Nanobody variants against a Crp/Fnr family regulator

The surface in question is a patch of strands and adjoining loops on a Crp/Fnr family transcriptional regulator from Hyphomicrobiales. The binder is a nanobody of 121 residues, with binding loops CDR1, CDR2 and CDR3. Nothing here has been measured: the structures and the effects on binding are all computed predictions.

Target sequence: MGYSPVEASCHSGRFRNMIAIMFSDLAPLLKGLDRRHLGFQPGETVFRQGDPVRYIFMVTGGAIDLVRHQASGASLVLQHAGPGTMLAEASIDSPTYHCAAVAVSSSTAWAVSKREFLNRLAQNPTLGLALIRHFAHELQNARFHAEILSMKTVAERLDAWIAWRGPPPSKGQWVRLAAELSVSPESLYREIAKRN

Starting nanobody: QVQLVESGGALVQPGGSLRLSCAASGFTFSDAFMRWYRQAPGKEREWVAGINLELGTTSYEDSVKGRFTISRDDARNTVYLQMNSLKPEDTAVYYCAKVDDEPDGKQTYYWGQGTQVTVSS

This is the structural model for those sequences.
């Protein structure tokens, strides 16, 4: 609660800040639940698309990708999840996971039974409010990505991203930015170079 | 006490198949996280495949996907690695490991003695 409404609405340009805020808000609300602490090697599966939803996960270290396996045989990375990210919350009202989760690097997470998580959710309105805020942010992100995909040029997509998220991130994060804009890194690099 | 005994390693021609077994005892099998590693001469031990028996998930290193399949037999407390379309690059000592996830986030490994797989004409 340290941000002014004007500063939060106009100046927030950090690429991943919404996810990190959500984790710090949620962890205290889950205190006392049985949690399994799990470690994963790069390439290890956390959960598979189509498997029964038995657990909700919270990333505590490393990086885990959410991956959609398409009927064509192609795989699409939907999200690159770092520490502070909750996984499988989008499948909370589903019998099966909607995507797979795969460790990209040496990673850690804790797992909470879906049943216990739902019980806590039913009894704790603060947890419910935190999830509503999380889902509202994810909906806004999904709408933004749909808007980006409707644009034809790298310049248009980058302008829209800057209008939404603020100045472009440092050079080490441009591969990720290119992926978010659904353009090649080379095309993004050329566009950024034009603007200097 | 945790015991892991690998078997099934052999000399095989390229394109051939082998099935490795890891017989486990001294712990509750259905709660375990089990991995296969391999170590080629002069190289570091590398992860090959994993099975989380509690979560029901399997996973594979990229170079073995589509060729290797990890599976379980709960009645025999045994994990298998079915290796198909074997290549000379698969030559290594294969190790079974049980992984314990500690509450502080550290992992403790228990290793078998290994079984030699040689892929050569």
């Amino acid at each position: 609660m340290g941000y002014s409404p004007v500063e939060a609405s106009c100046h927030s340009g950090r690429f991943r800040n919404m996810i990190a805020i959500m984790f710090s808000d949620l962890a205290p609300l889950l205190k006392g639940l049985d949690r399994r602490h799990l470690g994963f090697q790069p390439g290890e599966t956390v959960f598979r698309q189509g498997d029964p939803v038995r657990y909700i996960f919270m990333v505590t270290g490393g990086a885990i990708d959410l991956v959609r396996h398409q009927a064509s045989g192609a795989s699409l990375v939907l999200q690159h999840a770092g520490p502070g990210t909750m996984l499988a919350e989008a499948s909370i009202d589903s019998p099966t996971y909607h995507c797979a989760a795969v460790a990209v690097s040496s990673s850690t997470a804790w797992a909470v039974s879906k049943r216990e998580f739902l019980n806590r959710l039913a009894q704790n309105p603060t947890l419910g409010l935190a999830l509503i805020r999380h889902f509202a942010h994810e909906l806004q992100n999904a709408r933004f990505h749909a808007e980006i995909l409707s644009m034809k040029t790298v310049a248009e997509r980058l302008d829209a991203w800057i209008a939404w998220r603020g100045p472009p991130p440092s050079k080490g994060q441009w591969v990720r930015l290119a992926a978010e804009l659904s353009v090649s890194p080379e095309s993004l690099y050329r566009e950024i170079a034009k603007r200097n | 006490q945790v015991q892991l005994v690998e078997s099934g390693g052999a000399l095989v021609q390229p394109g051939g198949s082998l099935r490795l077994s890891c017989a486990a005892s001294g712990f509750t099998f259905s709660d375990a996280f089990m991995r296969w590693y391999r170590q080629a001469p002069g190289k570091e031990r590398e992860w090959v495949a994993g099975i989380n028996l509690e979560l029901g998930t399997t996973s594979y290193e990229d170079s073995v996907k589509g060729r290797f399949t990890i599976s379980r037999d709960d009645a025999r407390n045994t994990v298998y690695l079915q290796m198909n379309s074997l290549k000379p690059e698969d030559t290594a000592v294969y190790y079974c490991a049980k992984v314990d996830d500690e509450p502080d986030g550290k992992q403790t490994y228990y290793w078998g003695q290994g079984t030699q797989v040689t892929v050569s004409s």

Residues are numbered sequentially along each chain, not by an antibody scheme. Each design is made from the baseline, meaning the best design so far, and compared with it.

1. Q: The starting nanobody has no reliable placement on the target, so the contacts of its CDR1 residue Phe33 are unknown. Is Phe33Ile enhancing, neutral or detrimental for predicted affinity? A: Detrimental, by prediction. Trading the aromatic ring for a smaller, branched side chain leaves the placement uncertain, so there are no contacts to explain the loss.

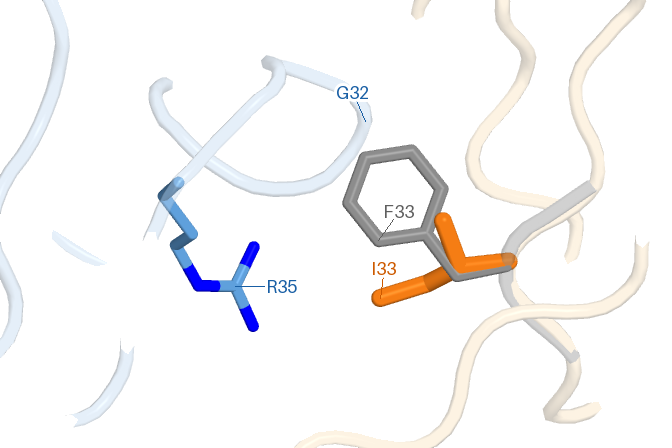
Phe33Ile is shown with the old binder laid onto the new pose, the old side chain in gray, the new one in orange and target Gly32 and Arg35 in blue. Only one of the repeated predictions is pictured each time, with dashes for its possible hydrogen bonds; only those that persist from model to model count as bonds in the text.

2. Q: Ser59, in the binder's CDR2, likewise has no assignable partner. Does Ser59Ile show enhanced predicted affinity over the baseline? A: No, the computed affinity is diminished. A small hydroxyl side chain gives way to a larger hydrophobic one, and the model still cannot settle where the binder sits.

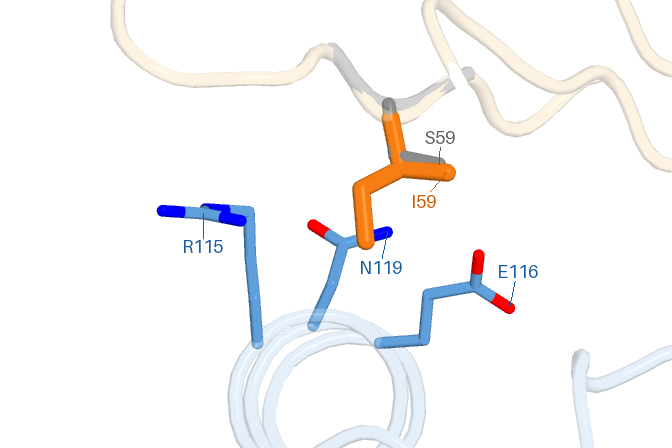
Ser59Ile is shown near target Arg115, Glu116 and Asn119, with the old binder laid onto the new pose.

3. Q: Glu54 is an acidic CDR2 residue whose contacts are unresolved. Is Glu54Asn expected to be better, worse or the same for binding the target? A: Worse, in the model. Asparagine removes the charge but stays polar, and no dependable pose emerges. Losing the charge is apparently not enough to help.

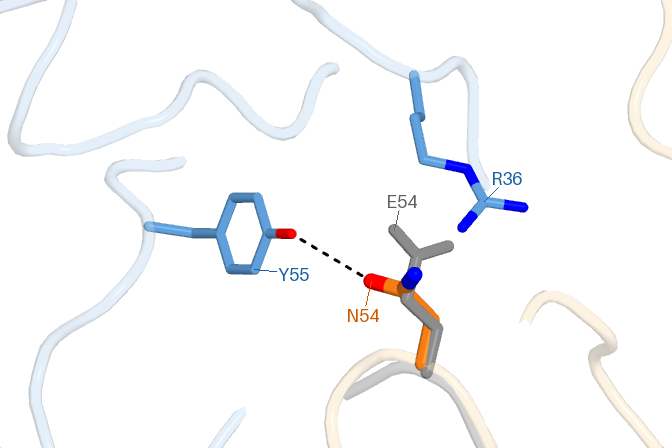
Glu54Asn is shown with target Arg36 and Tyr55.

4. Q: The binder's next residue, Leu55, also lacks trustworthy contacts. Would the modelled binding be better or worse after Leu55Ile? A: Worse, the prediction says. Isoleucine is the same size but branches closer to the backbone. Shape may matter here, though the pose is too uncertain to show how.

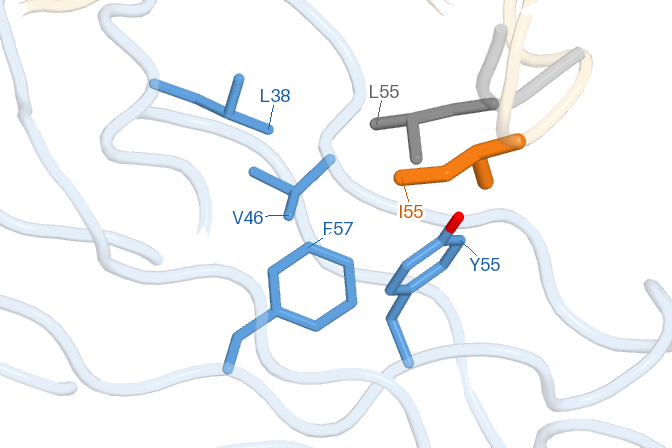
Leu55Ile is shown with target Leu38, Val46, Tyr55 and Phe57.

5. Q: The binder's Arg35 lies in CDR1, with no known partner in this baseline. How does Arg35Tyr change predicted binding? A: It is predicted to erode binding. A flexible, positively charged side chain becomes a neutral aromatic one, but without a settled complex the cause remains open.

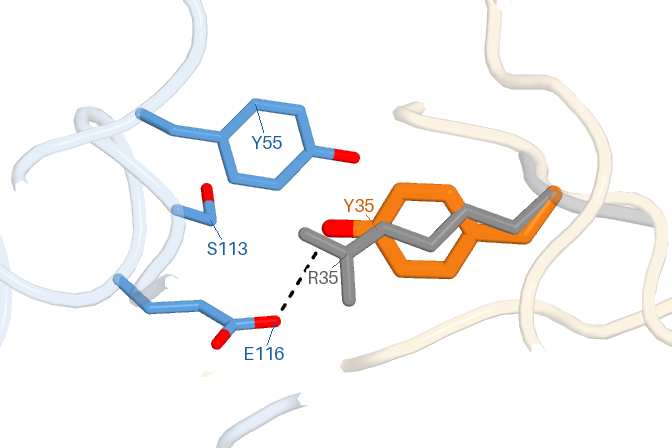
Arg35Tyr is shown near target Tyr55, Ser113 and Glu116, with the old binder laid onto the new pose.

6. Q: The contacts of the binder's Ser59 are still undefined. If Ser59Thr went in, would the modelled complex be more or less stable? A: Less stable, as computed. Threonine keeps the hydroxyl and adds only a methyl group, and the doubtful placement offers no explanation. The starting nanobody remains the baseline.

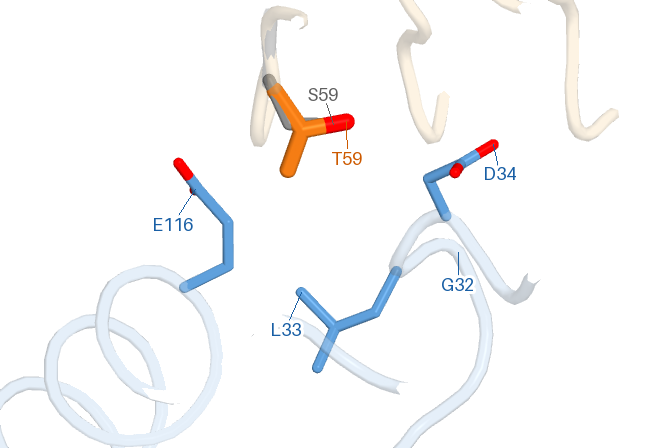
Ser59Thr is shown near target Gly32, Leu33, Asp34 and Glu116, with the old binder laid onto the new pose.

7. Q: Glu54 in CDR2 has no contacts that can be trusted. Is the predicted effect of Glu54Phe enhancing, neutral or detrimental? A: Enhancing, by a large predicted margin. The binder now takes a well-defined pose, with Phe54 resting against target Arg36 and Tyr55. A phenyl ring can lie along an arginine side chain and against another ring, which probably explains why it helps where the small, polar asparagine does not. This design becomes the baseline.

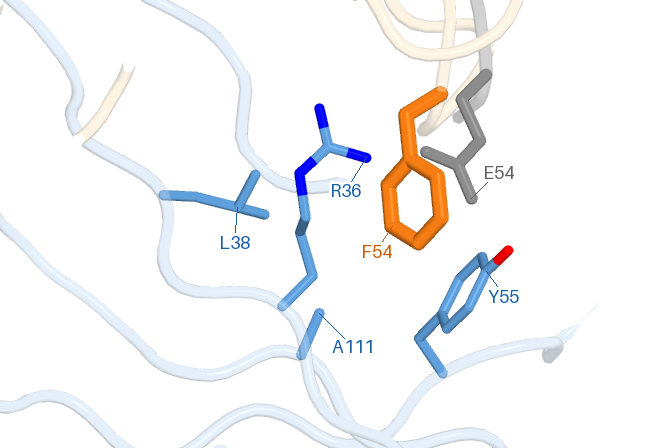
Glu54Phe is shown with target Arg36, Leu38, Tyr55 and Ala111.

8. Q: Asn52 in CDR2 only grazes target Leu38. Does Asn52Asp show enhanced predicted affinity over the baseline? A: No, the predicted affinity is greatly diminished, and the pose is no longer reliable. The side chains are nearly identical in shape, so the likely trouble is a negative charge beside a hydrophobic residue, or the loss of an amide that supports the loop. The baseline keeps Asn52.

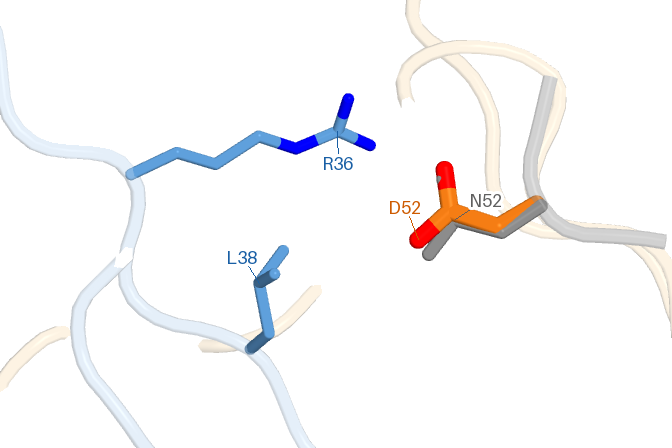
Asn52Asp is shown with target Arg36 and Leu38.

9. Q: The binder's Ser59 now lies against target Glu44 and hydrogen-bonds to the backbone and side chain of target Thr45. Is Ser59Phe expected to be better, worse or the same for binding? A: Far worse, in the model, which can no longer place the binder with confidence. Phenylalanine has no hydroxyl for those bonds and probably crowds the target loop. A need for a small polar residue would also fit the losses with isoleucine and threonine. Ser59 stays.

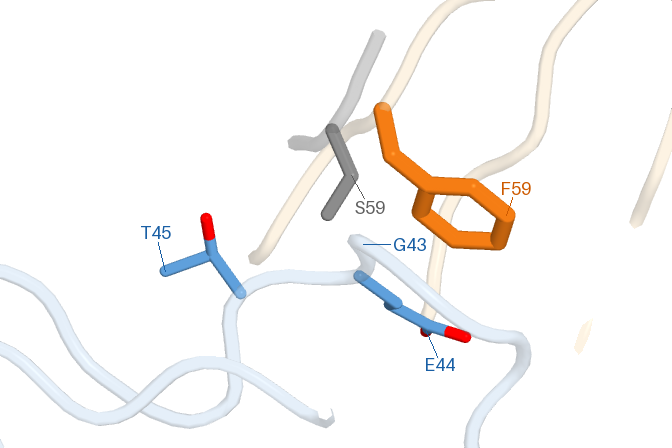
Ser59Phe is shown with target Gly43, Glu44 and Thr45.

10. Q: Asp101 in CDR3 touches target Leu38 and hydrogen-bonds to the backbone of target Gly39. Would the modelled binding be better or worse after Asp101Val? A: Better, by prediction. Val101 sits against target His37, Leu38 and Gly39. Elsewhere, binder Asp31 gains a salt bridge to target Arg36, binder Arg35 bonds to the Gly39 backbone, and binder Pro103 meets His37. A nonpolar side chain is probably easier to bury against this strand than a carboxylate, letting its neighbours settle in. The baseline is now Glu54Phe/Asp101Val.

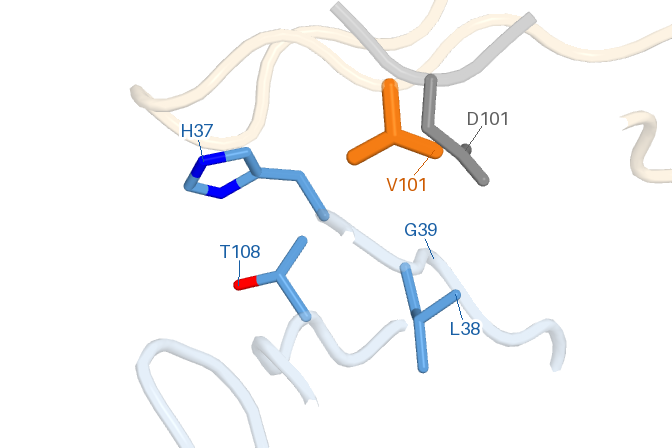
Asp101Val is shown with target His37, Leu38, Gly39 and Thr108.

11. Q: Pro103 in CDR3 rests on target His37. How does Pro103Leu change predicted binding? A: It leaves predicted binding about as it is. Leu103 hardly reaches His37, but the backbone of binder Glu102 bonds to that residue, and binder Gln107 bonds to target Gln41. Meanwhile binder Tyr37 loses its bond to Gln41, and Val101 comes away from target Gly39. The gains and losses seem to cancel, and proline is kept.

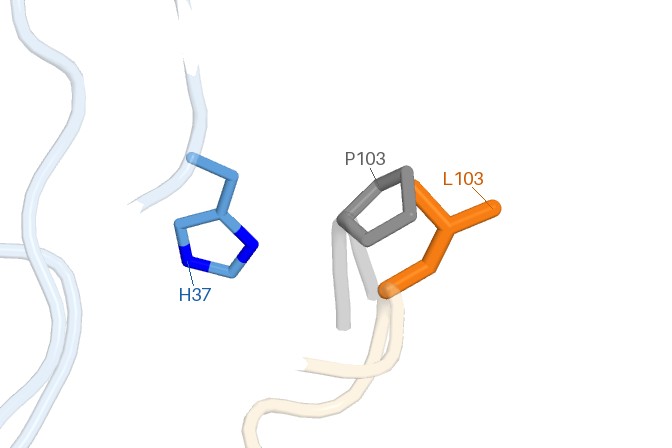
Pro103Leu is shown with target His37.

12. Q: Glu102 in CDR3 makes only glancing contact with target His37. If Glu102Tyr went in, would the modelled complex be more or less stable? A: About equally stable, as computed. Tyrosine also just brushes His37, and binder Arg35 stops packing against target Glu44 at no evident cost. Position 102 probably lies too near the edge of the interface to matter much. The baseline is unchanged.

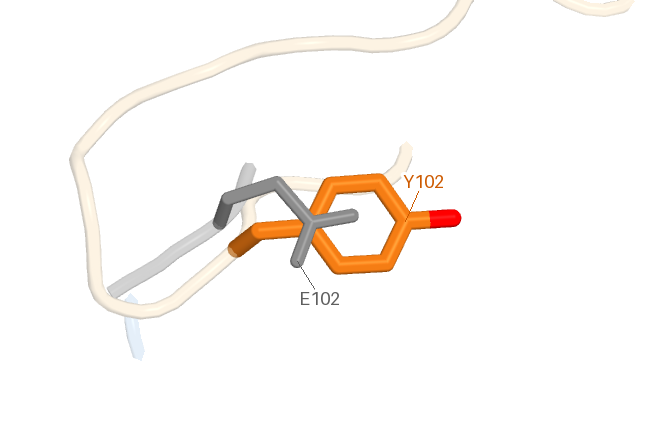
Glu102Tyr is shown with no target residue near enough to be drawn.

13. Q: In the present baseline, the binder's Phe33 covers target Leu38, Gly39 and Phe40. Is Phe33Ile enhancing, neutral or detrimental for predicted affinity here? A: Enhancing, the model predicts. Ile33 touches only Leu38, and binder Val101 loses contact with Gly39, so the contacts do not explain the gain. The same change is unfavorable in the starting nanobody, which suggests that the smaller side chain helps only once other residues hold the binder at this site. The baseline becomes Phe33Ile/Glu54Phe/Asp101Val.

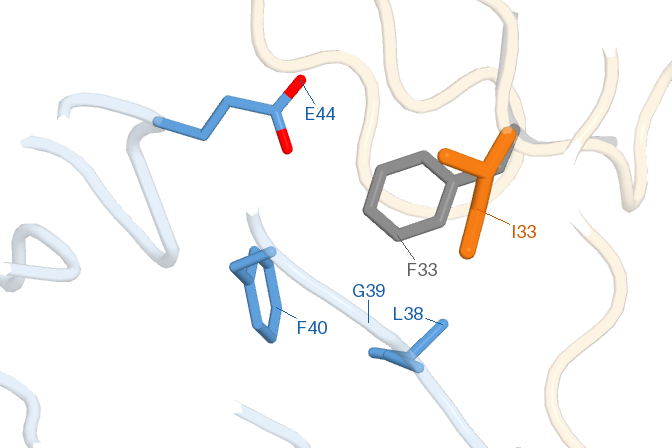
Phe33Ile is shown with target Leu38, Gly39, Phe40 and Glu44.

14. Q: The binder's Pro103 still leans on target His37. Does Pro103Thr show enhanced predicted affinity over the baseline? A: No, the predicted affinity is comparable. Thr103 scarcely meets His37. Binder Gln107 gains contact with target Gly39 and hydrogen bonds to target Ser106 and the Ser107 backbone, while binder Tyr109 loses its bond to target Gln41. As with leucine, CDR3 appears to trade one set of contacts for another. The change is not carried forward.

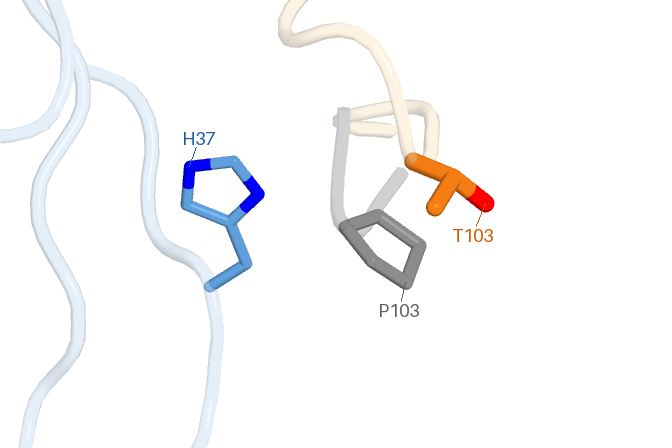
Pro103Thr is shown with target His37.

15. Q: The binder's Leu55 nestles among target Leu38, Phe40, Tyr55 and Phe57. Is Leu55Tyr expected to be better, worse or the same for binding? A: Worse, by prediction. The new ring keeps target Leu38, Tyr55 and Phe57, trades Phe40 for Val46, and hydrogen-bonds to the Val46 backbone. However, binder Thr57 loses its bond to the backbone of target Thr45. The longer side chain may push CDR2 out of position, and the isoleucine result also fits a preference for leucine's shape. Leu55 stays.

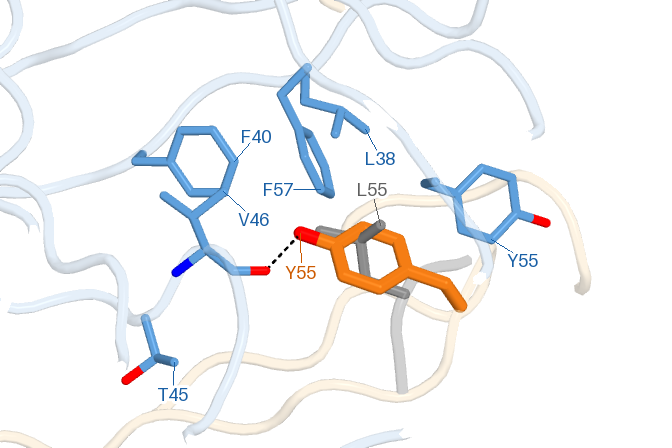
Leu55Tyr is shown with target Leu38, Phe40, Thr45, Val46, Tyr55 and Phe57.

16. Q: The binder's Val101 contacts target His37 and Leu38. Would the modelled binding be better or worse after Val101Tyr? A: Neither, it is expected to be similar. Tyr101 lies on target Gly39 instead, and binder Ile33 shifts from Leu38 to Gly39. Binder Gln107 gains a bond to target Ser106, but binder Arg35 loses its bond to the Gly39 backbone and Pro103 leaves His37. The ring's largely nonpolar surface may make up for what it displaces. Valine is retained.

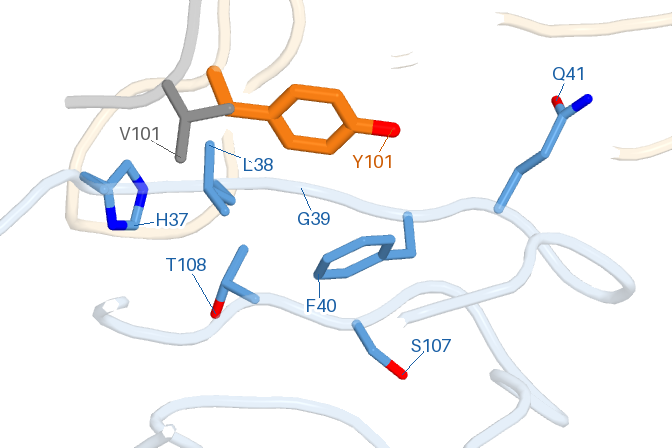
Val101Tyr is shown with target residues including His37, Leu38, Gly39 and Phe40.

17. Q: With the binder's Val101 still against target His37 and Leu38, would Val101Gln make the modelled complex more or less stable? A: Less stable, as computed. Gln101 reaches target His37, Leu38 and Gly39, but binder Ile33, Arg35 and Pro103 lose their packing against target Leu38, Glu44 and His37, respectively. Since glutamine and aspartate both trail valine while tyrosine matches it, polarity seems a likelier problem than size. The baseline stands.

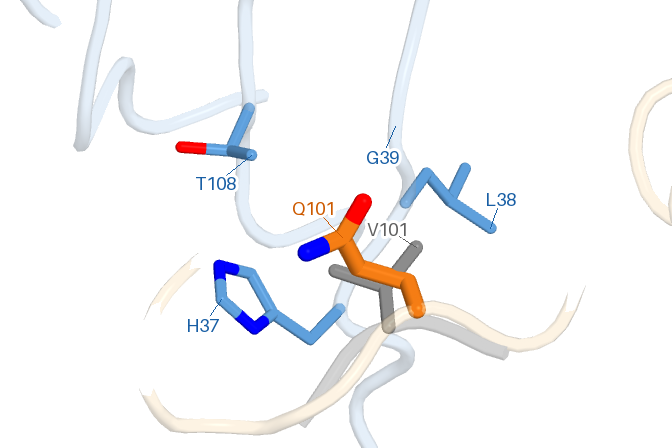
Val101Gln is shown with target His37, Leu38, Gly39 and Thr108.

The best design overall is Phe33Ile/Glu54Phe/Asp101Val. It is predicted to bind far better than the starting nanobody, and its interface is modelled with confidence.

Final sequence: QVQLVESGGALVQPGGSLRLSCAASGFTFSDAIMRWYRQAPGKEREWVAGINLFLGTTSYEDSVKGRFTISRDDARNTVYLQMNSLKPEDTAVYYCAKVDVEPDGKQTYYWGQGTQVTVSS

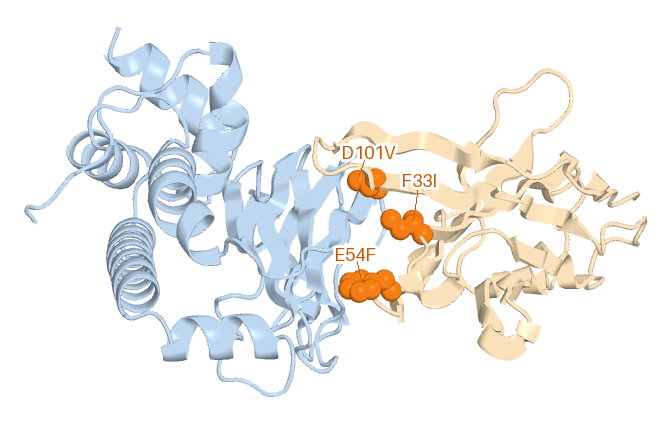
The whole final complex is shown with the target in pale blue, the binder in pale orange and the side chains that differ from the start as orange spheres.

For this target, the predictions favor a hydrophobic centre surrounded by polar contacts. The largest gain comes from an aromatic ring at binder position 54, against target Arg36 and Tyr55. Beside it, leucine at binder position 55 suits the patch formed by target Leu38, Phe40, Tyr55 and Phe57. Compact nonpolar residues complete the cover over Leu38: valine at binder position 101, where tyrosine is also tolerated, and isoleucine at 33 once the pose is established.

Around that centre, the favored design keeps a small serine at 59, which joins binder Thr57 in bonding to the backbone of target Thr45, while the backbone of binder Gly56 bonds to target Arg48. Salt bridges link binder Asp31 to target Arg36 and binder Arg35 to target Glu44. Binder Tyr37, Trp47 and Tyr109 gather around target Gln41. Most of these supporting positions are never varied, so their roles rest on the modelled structure alone.

The predictions argue against aspartate at binder position 52, acidic or amide side chains at 54 and 101, isoleucine or tyrosine at 55, and added bulk at 59. Tyrosine at 35 also fares worse, though it is tried only in the starting nanobody. The changes tried at 102 and 103 rearrange contacts with little effect on predicted binding.